Biochemist: The target is the polymerase beta nucleotidyltransferase domain-containing protein of a Nitrososphaeria archaeon, possibly just one domain of it. The binder is a 114-residue nanobody.

Target sequence: MIEESRRKTKILSVHEKREIIKLLKEAFNNIDEVSLAIIHGGFIECRVFRDIDIALYLSCVPLREDVLEEVREALEKKLDIAIDIQILNYAPPRFIVKALKNGLIIVEKVPGFRGILFIHALEELNRLKRPRNIKLI

Starting nanobody: QVQLVETGGGLVQPGGSLRLSCTASGFTISFYLMTWYRQAPGKQRELVAVISPSGSSANYTDSVRGRFTISRDNTKNMVYLQMNSLKPEDTAVYYCNVGGRNSWGQGTQVTVSS

This is the structural model for those sequences.
């Protein structure tokens, strides 16, 4: 019941979304292992949404899942909105490309890393569309 | 305790070669994009090369393409940069980086001078 309230359909003002974005930026920027954080999905793309999707690139995987779960739960409690976290290190290349194209990057610890990850994901996506024998070495 | 230690720098004449090594400790590199950056005096740190987690693909900045080769050995937790046909403009401190983390070692000095 309480946790289902966090997934109820929401409509927020531009100001309310900006305050949430500021909070999310502060929370994830303070995690040393988070190299890149992207808000994506309905919260960014739509007027009406049910949750906040956050994609992360981690520089220490898998050792920090308990830290991420604690942060996710604290944010959900504070916001009363469900937070779904996806780990880009394991994500399909199509997902990475979409998140970088359509999402809002809120953390980028080393300037330009978004481009490095994007080019890598595009190369991986192209390899999946073509026979692997072409790139065998 | 994530640590990256760069070695293999030195003084070399134009046209020479060096092989840089990056030894990682406190984590396994196999899950991450690994990069080499360099910083010349008075300049910003710039990307040199990137290698995919498996080592299956690599990319280079234009000024080093065809001369430098990035590679990795995930079983030894190491990344390498083979530098051939070195030029004076390659003179810099070279740094390796894991997954875009804002954490840097001391780097290794490469000096190309006659």
């Amino acid at each position: 019941m309480i946790e289902e309230s966090r997934r109820k359909t929401k409509i927020l003002s531009v100001h309310e979304k900006r305050e949430i974005i500021k909070l999310l930026k502060e929370a994830f920027n303070n995690i040393d292992e988070v190299s890149l954080a992207i808000i994506h999905g309905g919260f960014i793309e739509c007027r009406v949404f049910r949750d906040i999707d956050i994609a992360l690139y981690l520089s220490c995987v898998p050792l920090r899942e308990d830290v991420l779960e604690e942060v996710r739960e604290a944010l959900e409690k504070k916001l009363d909105i469900a937070i779904d976290i996806q780990i880009l290190n394991y994500a399909p290349p199509r997902f990475i490309v979409k998140a970088l194209k359509n999402g809002l990057i809120i953390v980028e610890k080393v300037p330009g890393f978004r481009g490095i990850l994007f080019i890598h994901a595009l190369e991986e996506l192209n390899r999946l569309k073509r026979p692997r024998n072409i790139k065998l070495i | 305790q994530v640590q990256l230690v760069e070695t293999g720098g030195g003084l070399v004449q134009p046209g020479g070669s060096l092989r840089l090594s990056c030894t990682a400790s406190g984590f396994t590199i196999s899950f991450y994009l690994m990069t080499w950056y360099r910083q010349a005096p008075g300049k910003q740190r710039e990307l040199v090369a990137v290698i995919s987690p498996s080592g299956s693909s690599a990319n280079y900045t234009d000024s080093v393409r065809g001369r430098f080769t990035i590679s990795r050995d995930n079983t030894k937790n190491m990344v390498y940069l083979q530098m051939n046909s070195l030029k004076p403009e390659d003179t810099a401190v070279y740094y390796c980086n894991v997954g875009g983390r804002n954490s840097w070692g001391q780097g290794t000095q490469v000096t190309v001078s006659s």

Where is the site?

Structural biologist: It spans a helical stretch of the target, including F113, I116, L117, H120 and E123, the strand residues S35 and Y57, and loops carrying D32, S59 to V61, K109 and V110. Numbering is sequential along each chain, without an antibody scheme. Every structure and outcome we discuss is computed, so these are plausible predictions that no measurement has verified.

Biochemist: Each step mutates the parent, meaning the best nanobody so far. What happens to binding with N59H?

Structural biologist: It likely stays put. In CDR2, N59 hydrogen-bonds to target E123. Histidine keeps that bond and adds packing on target I119, with no apparent benefit. The parent stays.

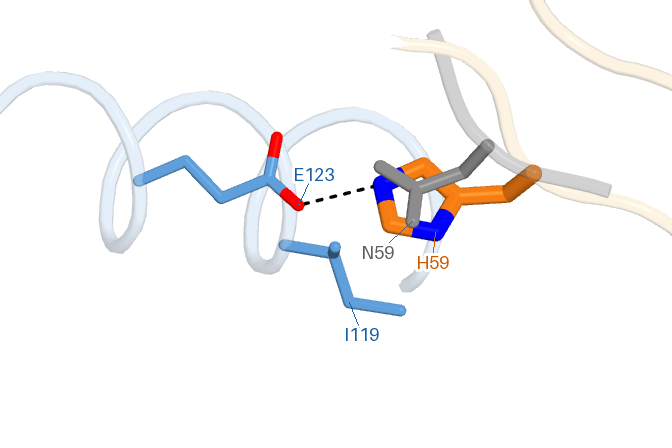
N59H near target I119 and E123, with the old side chain gray, the new one orange and target residues blue. Dashes in these pictures mark polar contacts in a single prediction; the text counts only contacts that most of the models share.

Biochemist: Suppose we introduce N59K/G100D. What happens?

Structural biologist: Predicted binding decreases sharply. The parent's N59 bonds to target E123, while G100 in CDR3 grazes target S35, K109, V110 and F113. The variant has no reliable pose. Lysine could in principle pair with glutamate, and aspartate may crowd CDR3, but their effects cannot be separated.

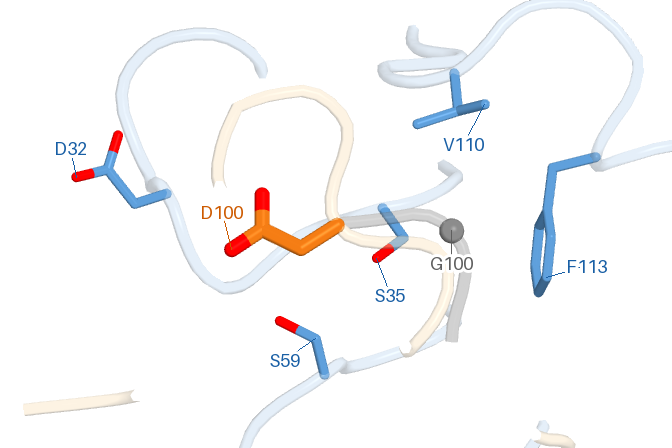
G100D laid onto the parent's pose, near target D32, S35, S59, V110 and F113.

Biochemist: Compared with the parent, does L33F improve binding?

Structural biologist: No, predicted binding is on a par. In CDR1, L33 rests on target F113, L117 and H120, and its backbone bonds to target Y57. Phenylalanine trades the F113 and Y57 contacts for target I116, while binder S57 gains a hydrogen bond to target E123. The patch seems to accept either hydrophobic residue. We keep leucine.

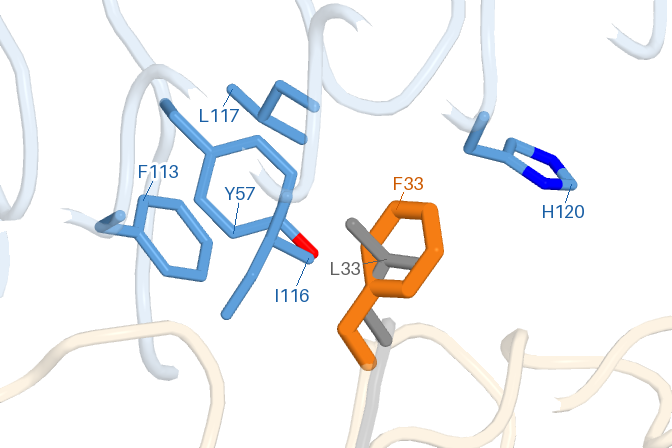
L33F among target Y57, F113, I116, L117 and H120.

Biochemist: Which binds more tightly, G100V or the parent?

Structural biologist: The parent, by a wide predicted margin. Valine alone leaves the model unable to place the nanobody with confidence. Glycine only brushes the target around S35 and F113, so I infer that its value lies in its small size or backbone freedom.

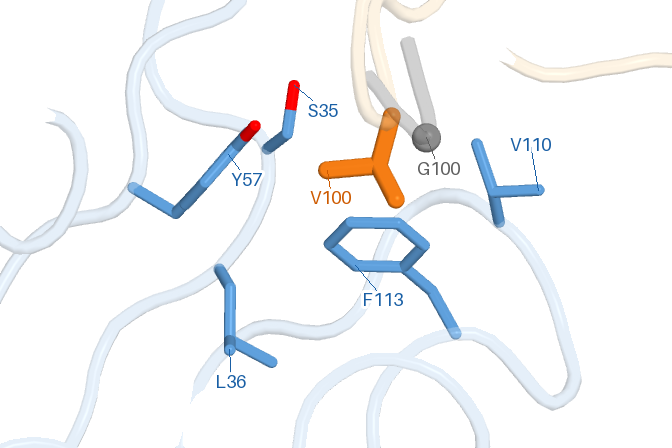
G100V beside target S35, L36, Y57, V110 and F113.

Biochemist: Should V98N be considered a gain-of-binding variant?

Structural biologist: No, it is predicted to lose heavily. V98 in CDR3 makes only glancing contact with target S59, yet asparagine leaves no dependable pose. The contacts don't explain this; perhaps valine supports the loop's shape.

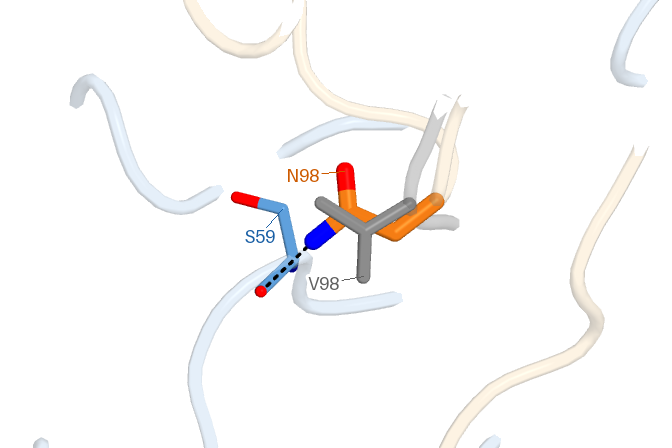
V98N near target S59.

Biochemist: What happens to binding with Y32S/R101N?

Structural biologist: It likely goes up, and this becomes the parent. In CDR1, Y32 lay against target L58, S59 and C60, bonding to the C60 backbone. Serine instead bonds to the backbone of target L58 and S59. In CDR3, asparagine keeps arginine's hydrogen bonds to target S35 and S59, and replaces packing on target D32 with a bond to its backbone. Binder F31 also gains packing on target V61 and Y90 and a backbone bond to target N89. Short polar side chains may let the loops settle closer, though neither mutation can take the credit alone.

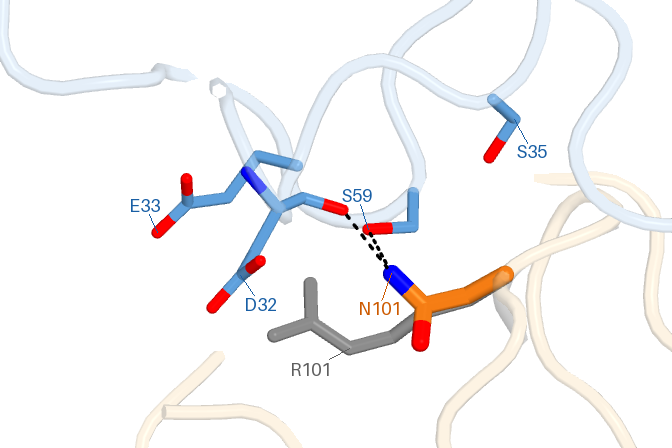
R101N among target D32, E33, S35 and S59.

Biochemist: Now we introduce F31N. What happens?

Structural biologist: Predicted binding increases, so it is carried forward. In CDR1, asparagine still touches target V61 but gives up phenylalanine's contacts with target Y90 and N89. The binder's G100 backbone gains a hydrogen bond to target S35, while the N101 backbone loses its own. Binder L33 also loses its bond to target Y57, and binder V98 its packing on target S59. Those losses make the gain hard to explain, although CDR3 may sit better.

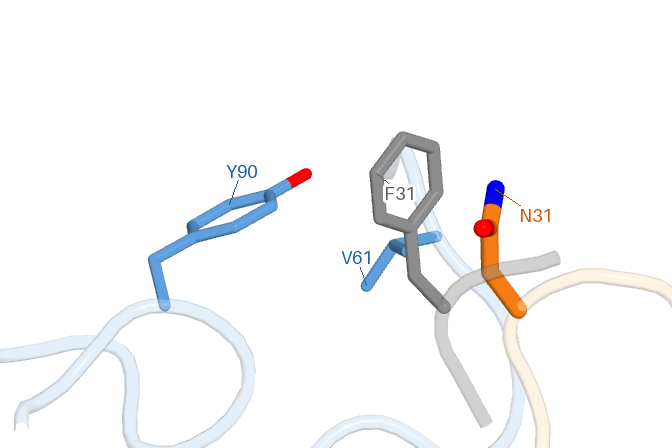
F31N near target V61 and Y90.

Biochemist: Does L33N/T35I bind better than this parent?

Structural biologist: No, predicted binding declines steeply, with no credible pose. In CDR1, L33 covers target F113 and H120, and T35 touches target I116. Asparagine would put a polar amide on a largely hydrophobic patch, and isoleucine adds bulk nearby. Either could be responsible.

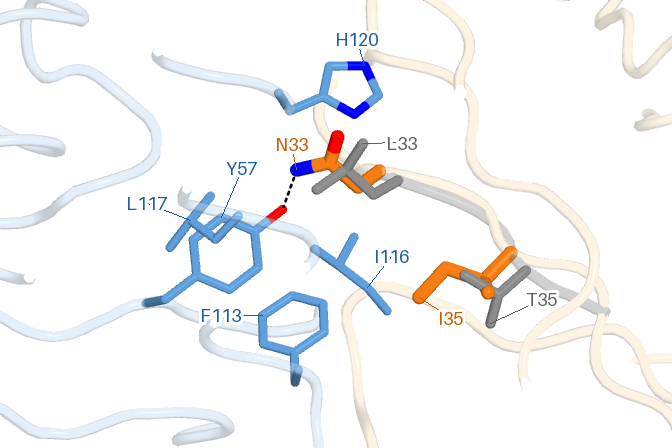
L33N/T35I facing target Y57, F113, I116, L117 and H120.

Biochemist: Compare N59Y/G100Q with the parent: which binds more tightly?

Structural biologist: The parent is predicted to, by far. Its N59 bonds to target E123 and its G100 backbone to target S35, whereas the variant finds no settled position. The earlier valine result makes me suspect glutamine, though tyrosine may contribute.

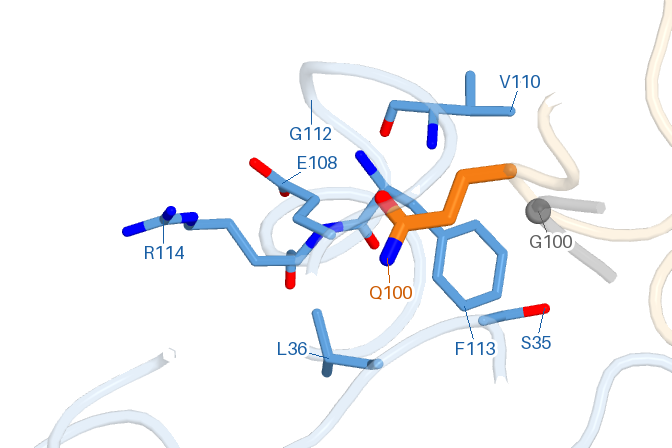
G100Q laid onto the parent's pose, near target S35, L36, V110 and F113.

Biochemist: Does N59P/N97K count as a gain of binding?

Structural biologist: No, it is a large predicted loss, and the pose becomes uncertain. Proline cannot donate the hydrogen bond that N59 gives target E123. In CDR3, N97 just reaches target V110, and lysine would bring length and charge beside that nonpolar residue. Blame cannot be assigned to either alone.

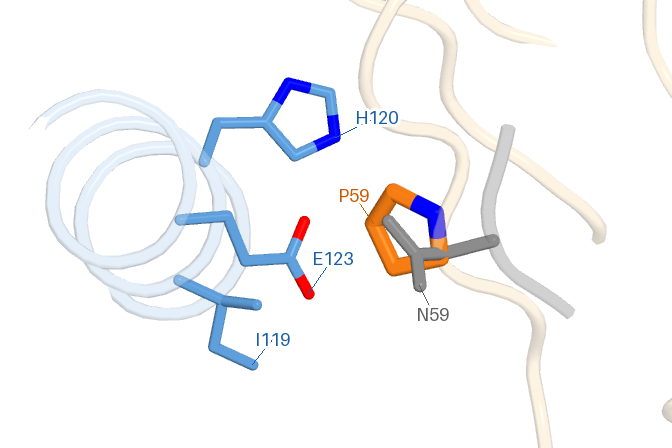
N59P near target I119, H120 and E123.

Biochemist: What happens to binding with G99A/N102Y?

Structural biologist: It likely goes down a long way. In the parent's CDR3, the G99 backbone bonds to target S35 and N102 leans on target K109. With both enlarged, no convincing pose emerges. Even a methyl group might disturb that close backbone approach, but tyrosine could also be at fault.

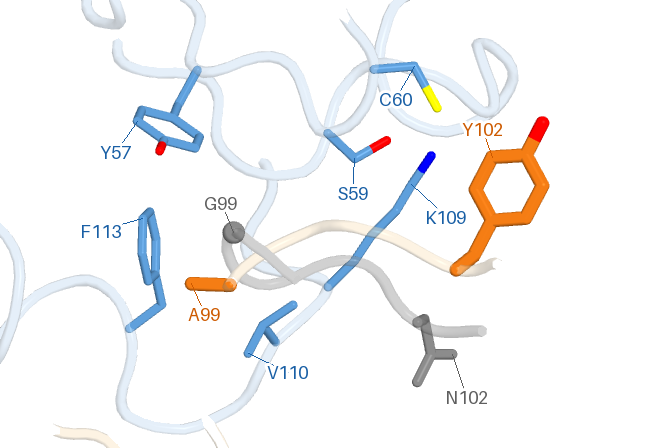
G99A/N102Y near target Y57, S59, C60, K109, V110 and F113.

Biochemist: And if we introduce P53S/V98T?

Structural biologist: Predicted binding decreases. In CDR2, P53 skims target H120, while serine makes no lasting contact. T98 packs against target S59 and bonds to its backbone, where valine hardly reached. Binder N31, S32 and L33 also regain hydrogen bonds to target N89, L58 and Y57, respectively. The extra bonds don't explain a loss; proline's rigidity or valine's hydrophobicity may matter more.

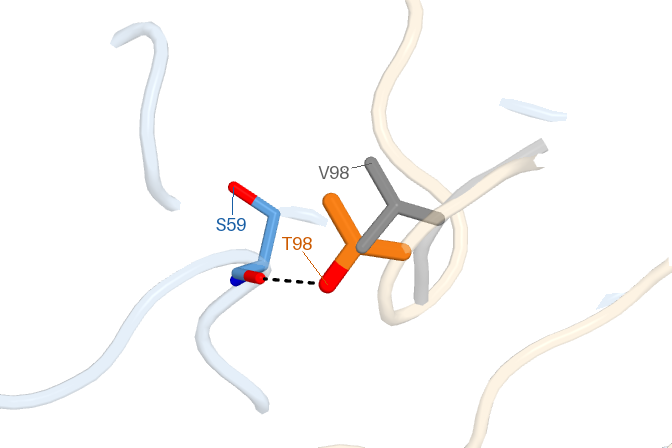
V98T beside target S59.

Biochemist: Has binding improved in S32A/G100N relative to the parent?

Structural biologist: No, it has dropped greatly in the prediction, leaving no trustworthy pose. Alanine lacks the hydroxyl that S32 offers the backbone of target S59. Asparagine adds a side chain where the G100 backbone meets target S35. Both are plausible causes.

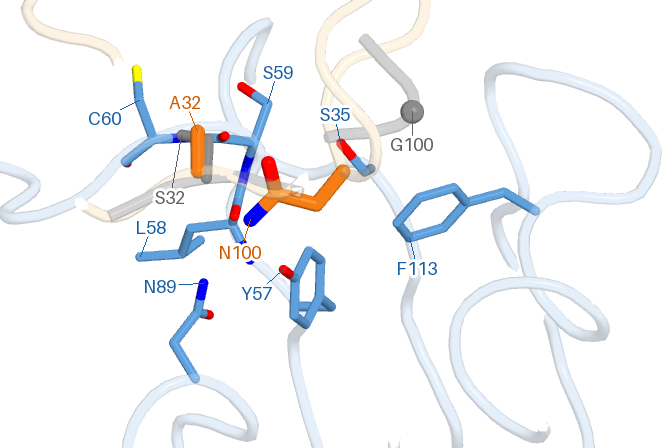
S32A/G100N laid onto the parent's pose, near target S35, Y57, L58, S59 and C60.

Biochemist: Which is tighter, S32Y/N101K or the parent?

Structural biologist: The parent, in the model. Tyrosine swaps serine's bond to the target S59 backbone for one to the V61 backbone, and lies along target S59, C60 and V61. Binder N31 loses its contact with that valine. Lysine still touches target S59 but lacks asparagine's hydrogen bonds to it and to target D32. This again suggests that short polar residues suit these positions, at least as a pair.

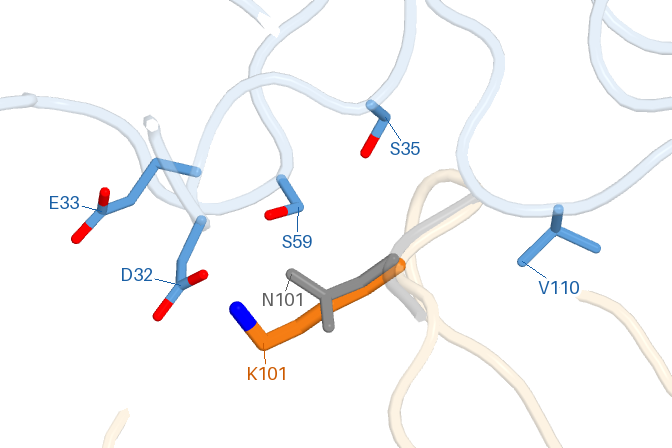
N101K among target D32, E33, S35, S59 and V110.

Biochemist: Should G100S be considered a gain-of-binding variant?

Structural biologist: No, it is expected to lose a great deal. Serine is small and could in principle keep glycine's backbone bond to target S35, yet no reliable pose remains. As with valine, the mutation acts alone, suggesting that this position lacks room for a side chain or needs a conformation that favors glycine.

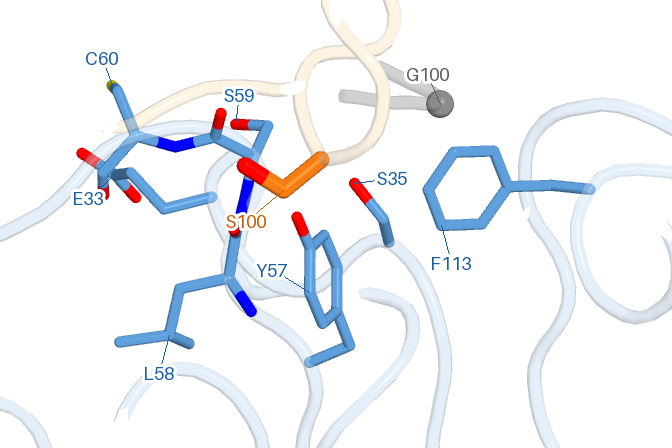
G100S laid onto the parent's pose, near target E33, S35, Y57, S59 and F113.

Biochemist: What happens to binding with S32Y/G99L?

Structural biologist: It likely falls steeply, and the nanobody shifts. Leucine packs against target F113 and I116 in place of glycine's bond to target S35. Tyrosine meets target L63 in place of serine's bond to target S59. Binder V2 and F27 move onto target V61, and the binder's G100 backbone bonds to target S59. Meanwhile binder F27, N31 and L33 lose target C60, V61 and F113, respectively. The new hydrophobic contacts apparently cannot repay that displacement.

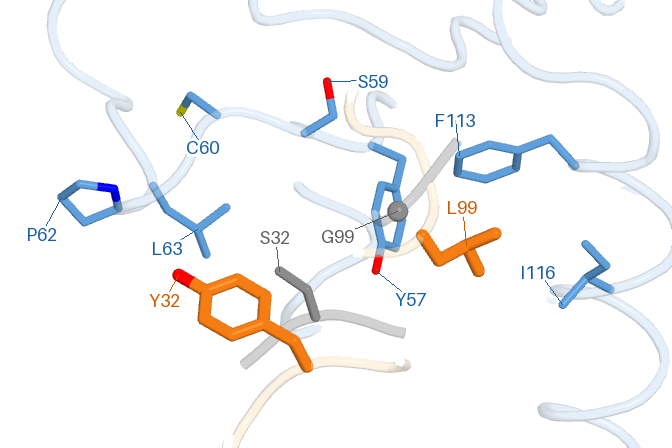
S32Y/G99L near target S59, C60, L63, F113 and I116.

Biochemist: Suppose we introduce G99L/G100E. What follows?

Structural biologist: Predicted binding decreases drastically, and the model cannot settle on a pose. Both glycines bond to target S35 through their backbones. A bulky side chain next to a charged one probably prevents that close approach.

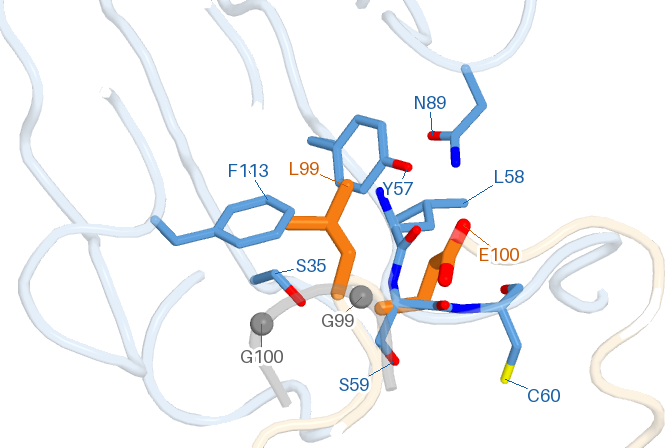
G99L/G100E laid onto the parent's pose, near target S35, Y57, S59 and F113.

Biochemist: Does G99L by itself improve on the parent?

Structural biologist: No, predicted binding is far weaker, with no dependable pose to replace the one in which G99 bonds to target S35. Leucine is thus enough for a large loss, probably through crowding or backbone strain, and could account for the previous two results.

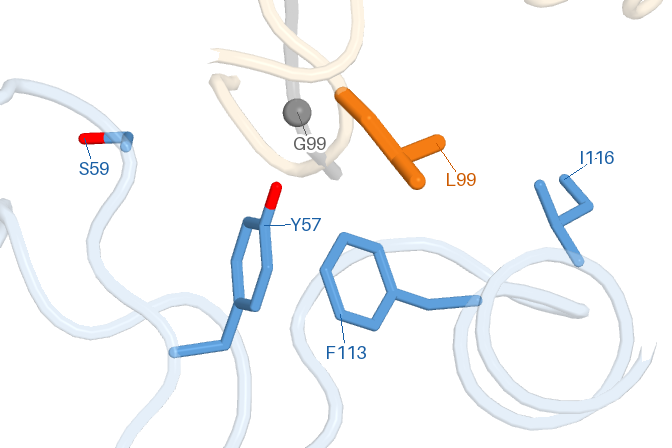
G99L near target Y57, S59, F113 and I116.

Biochemist: Which design comes out best overall?

Structural biologist: The F31N/Y32S/R101N nanobody. It is predicted to bind far better than the start, with a confidently modelled interface.

Final sequence: QVQLVETGGGLVQPGGSLRLSCTASGFTISNSLMTWYRQAPGKQRELVAVISPSGSSANYTDSVRGRFTISRDNTKNMVYLQMNSLKPEDTAVYYCNVGGNNSWGQGTQVTVSS

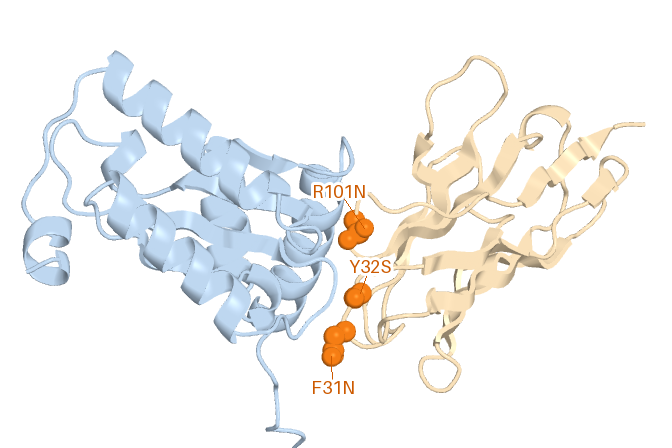
The final complex, with the target pale blue, the binder pale orange and side chains that differ from the start as orange spheres.

Biochemist: So what does this target want from a binder?

Structural biologist: The predictions favor glycines at binder positions 99 and 100, with their backbones bonded to target S35. Around them, they favor short polar residues: the pair S32 and N101 bonding to the target loops at S59 and D32, and N31 beside target V61.

On the helical side, they favor a hydrophobic residue at binder position 33, leucine or, in the starting design, phenylalanine, against the target patch around H120. Binder T35, L47 and V50 cover target I116, and asparagine or histidine at binder position 59 donates a hydrogen bond to target E123. Binder Q1, F27, N102 and W104 complete the interface at target D32, C60, K109 and V110, respectively, though none is varied alone.

The predictions argue against replacing either glycine, making binder V98 polar, or putting long side chains at binder positions 32 and 101 together. They also warn against chasing extra contacts, since a close fit of the loop backbones appears to matter more here.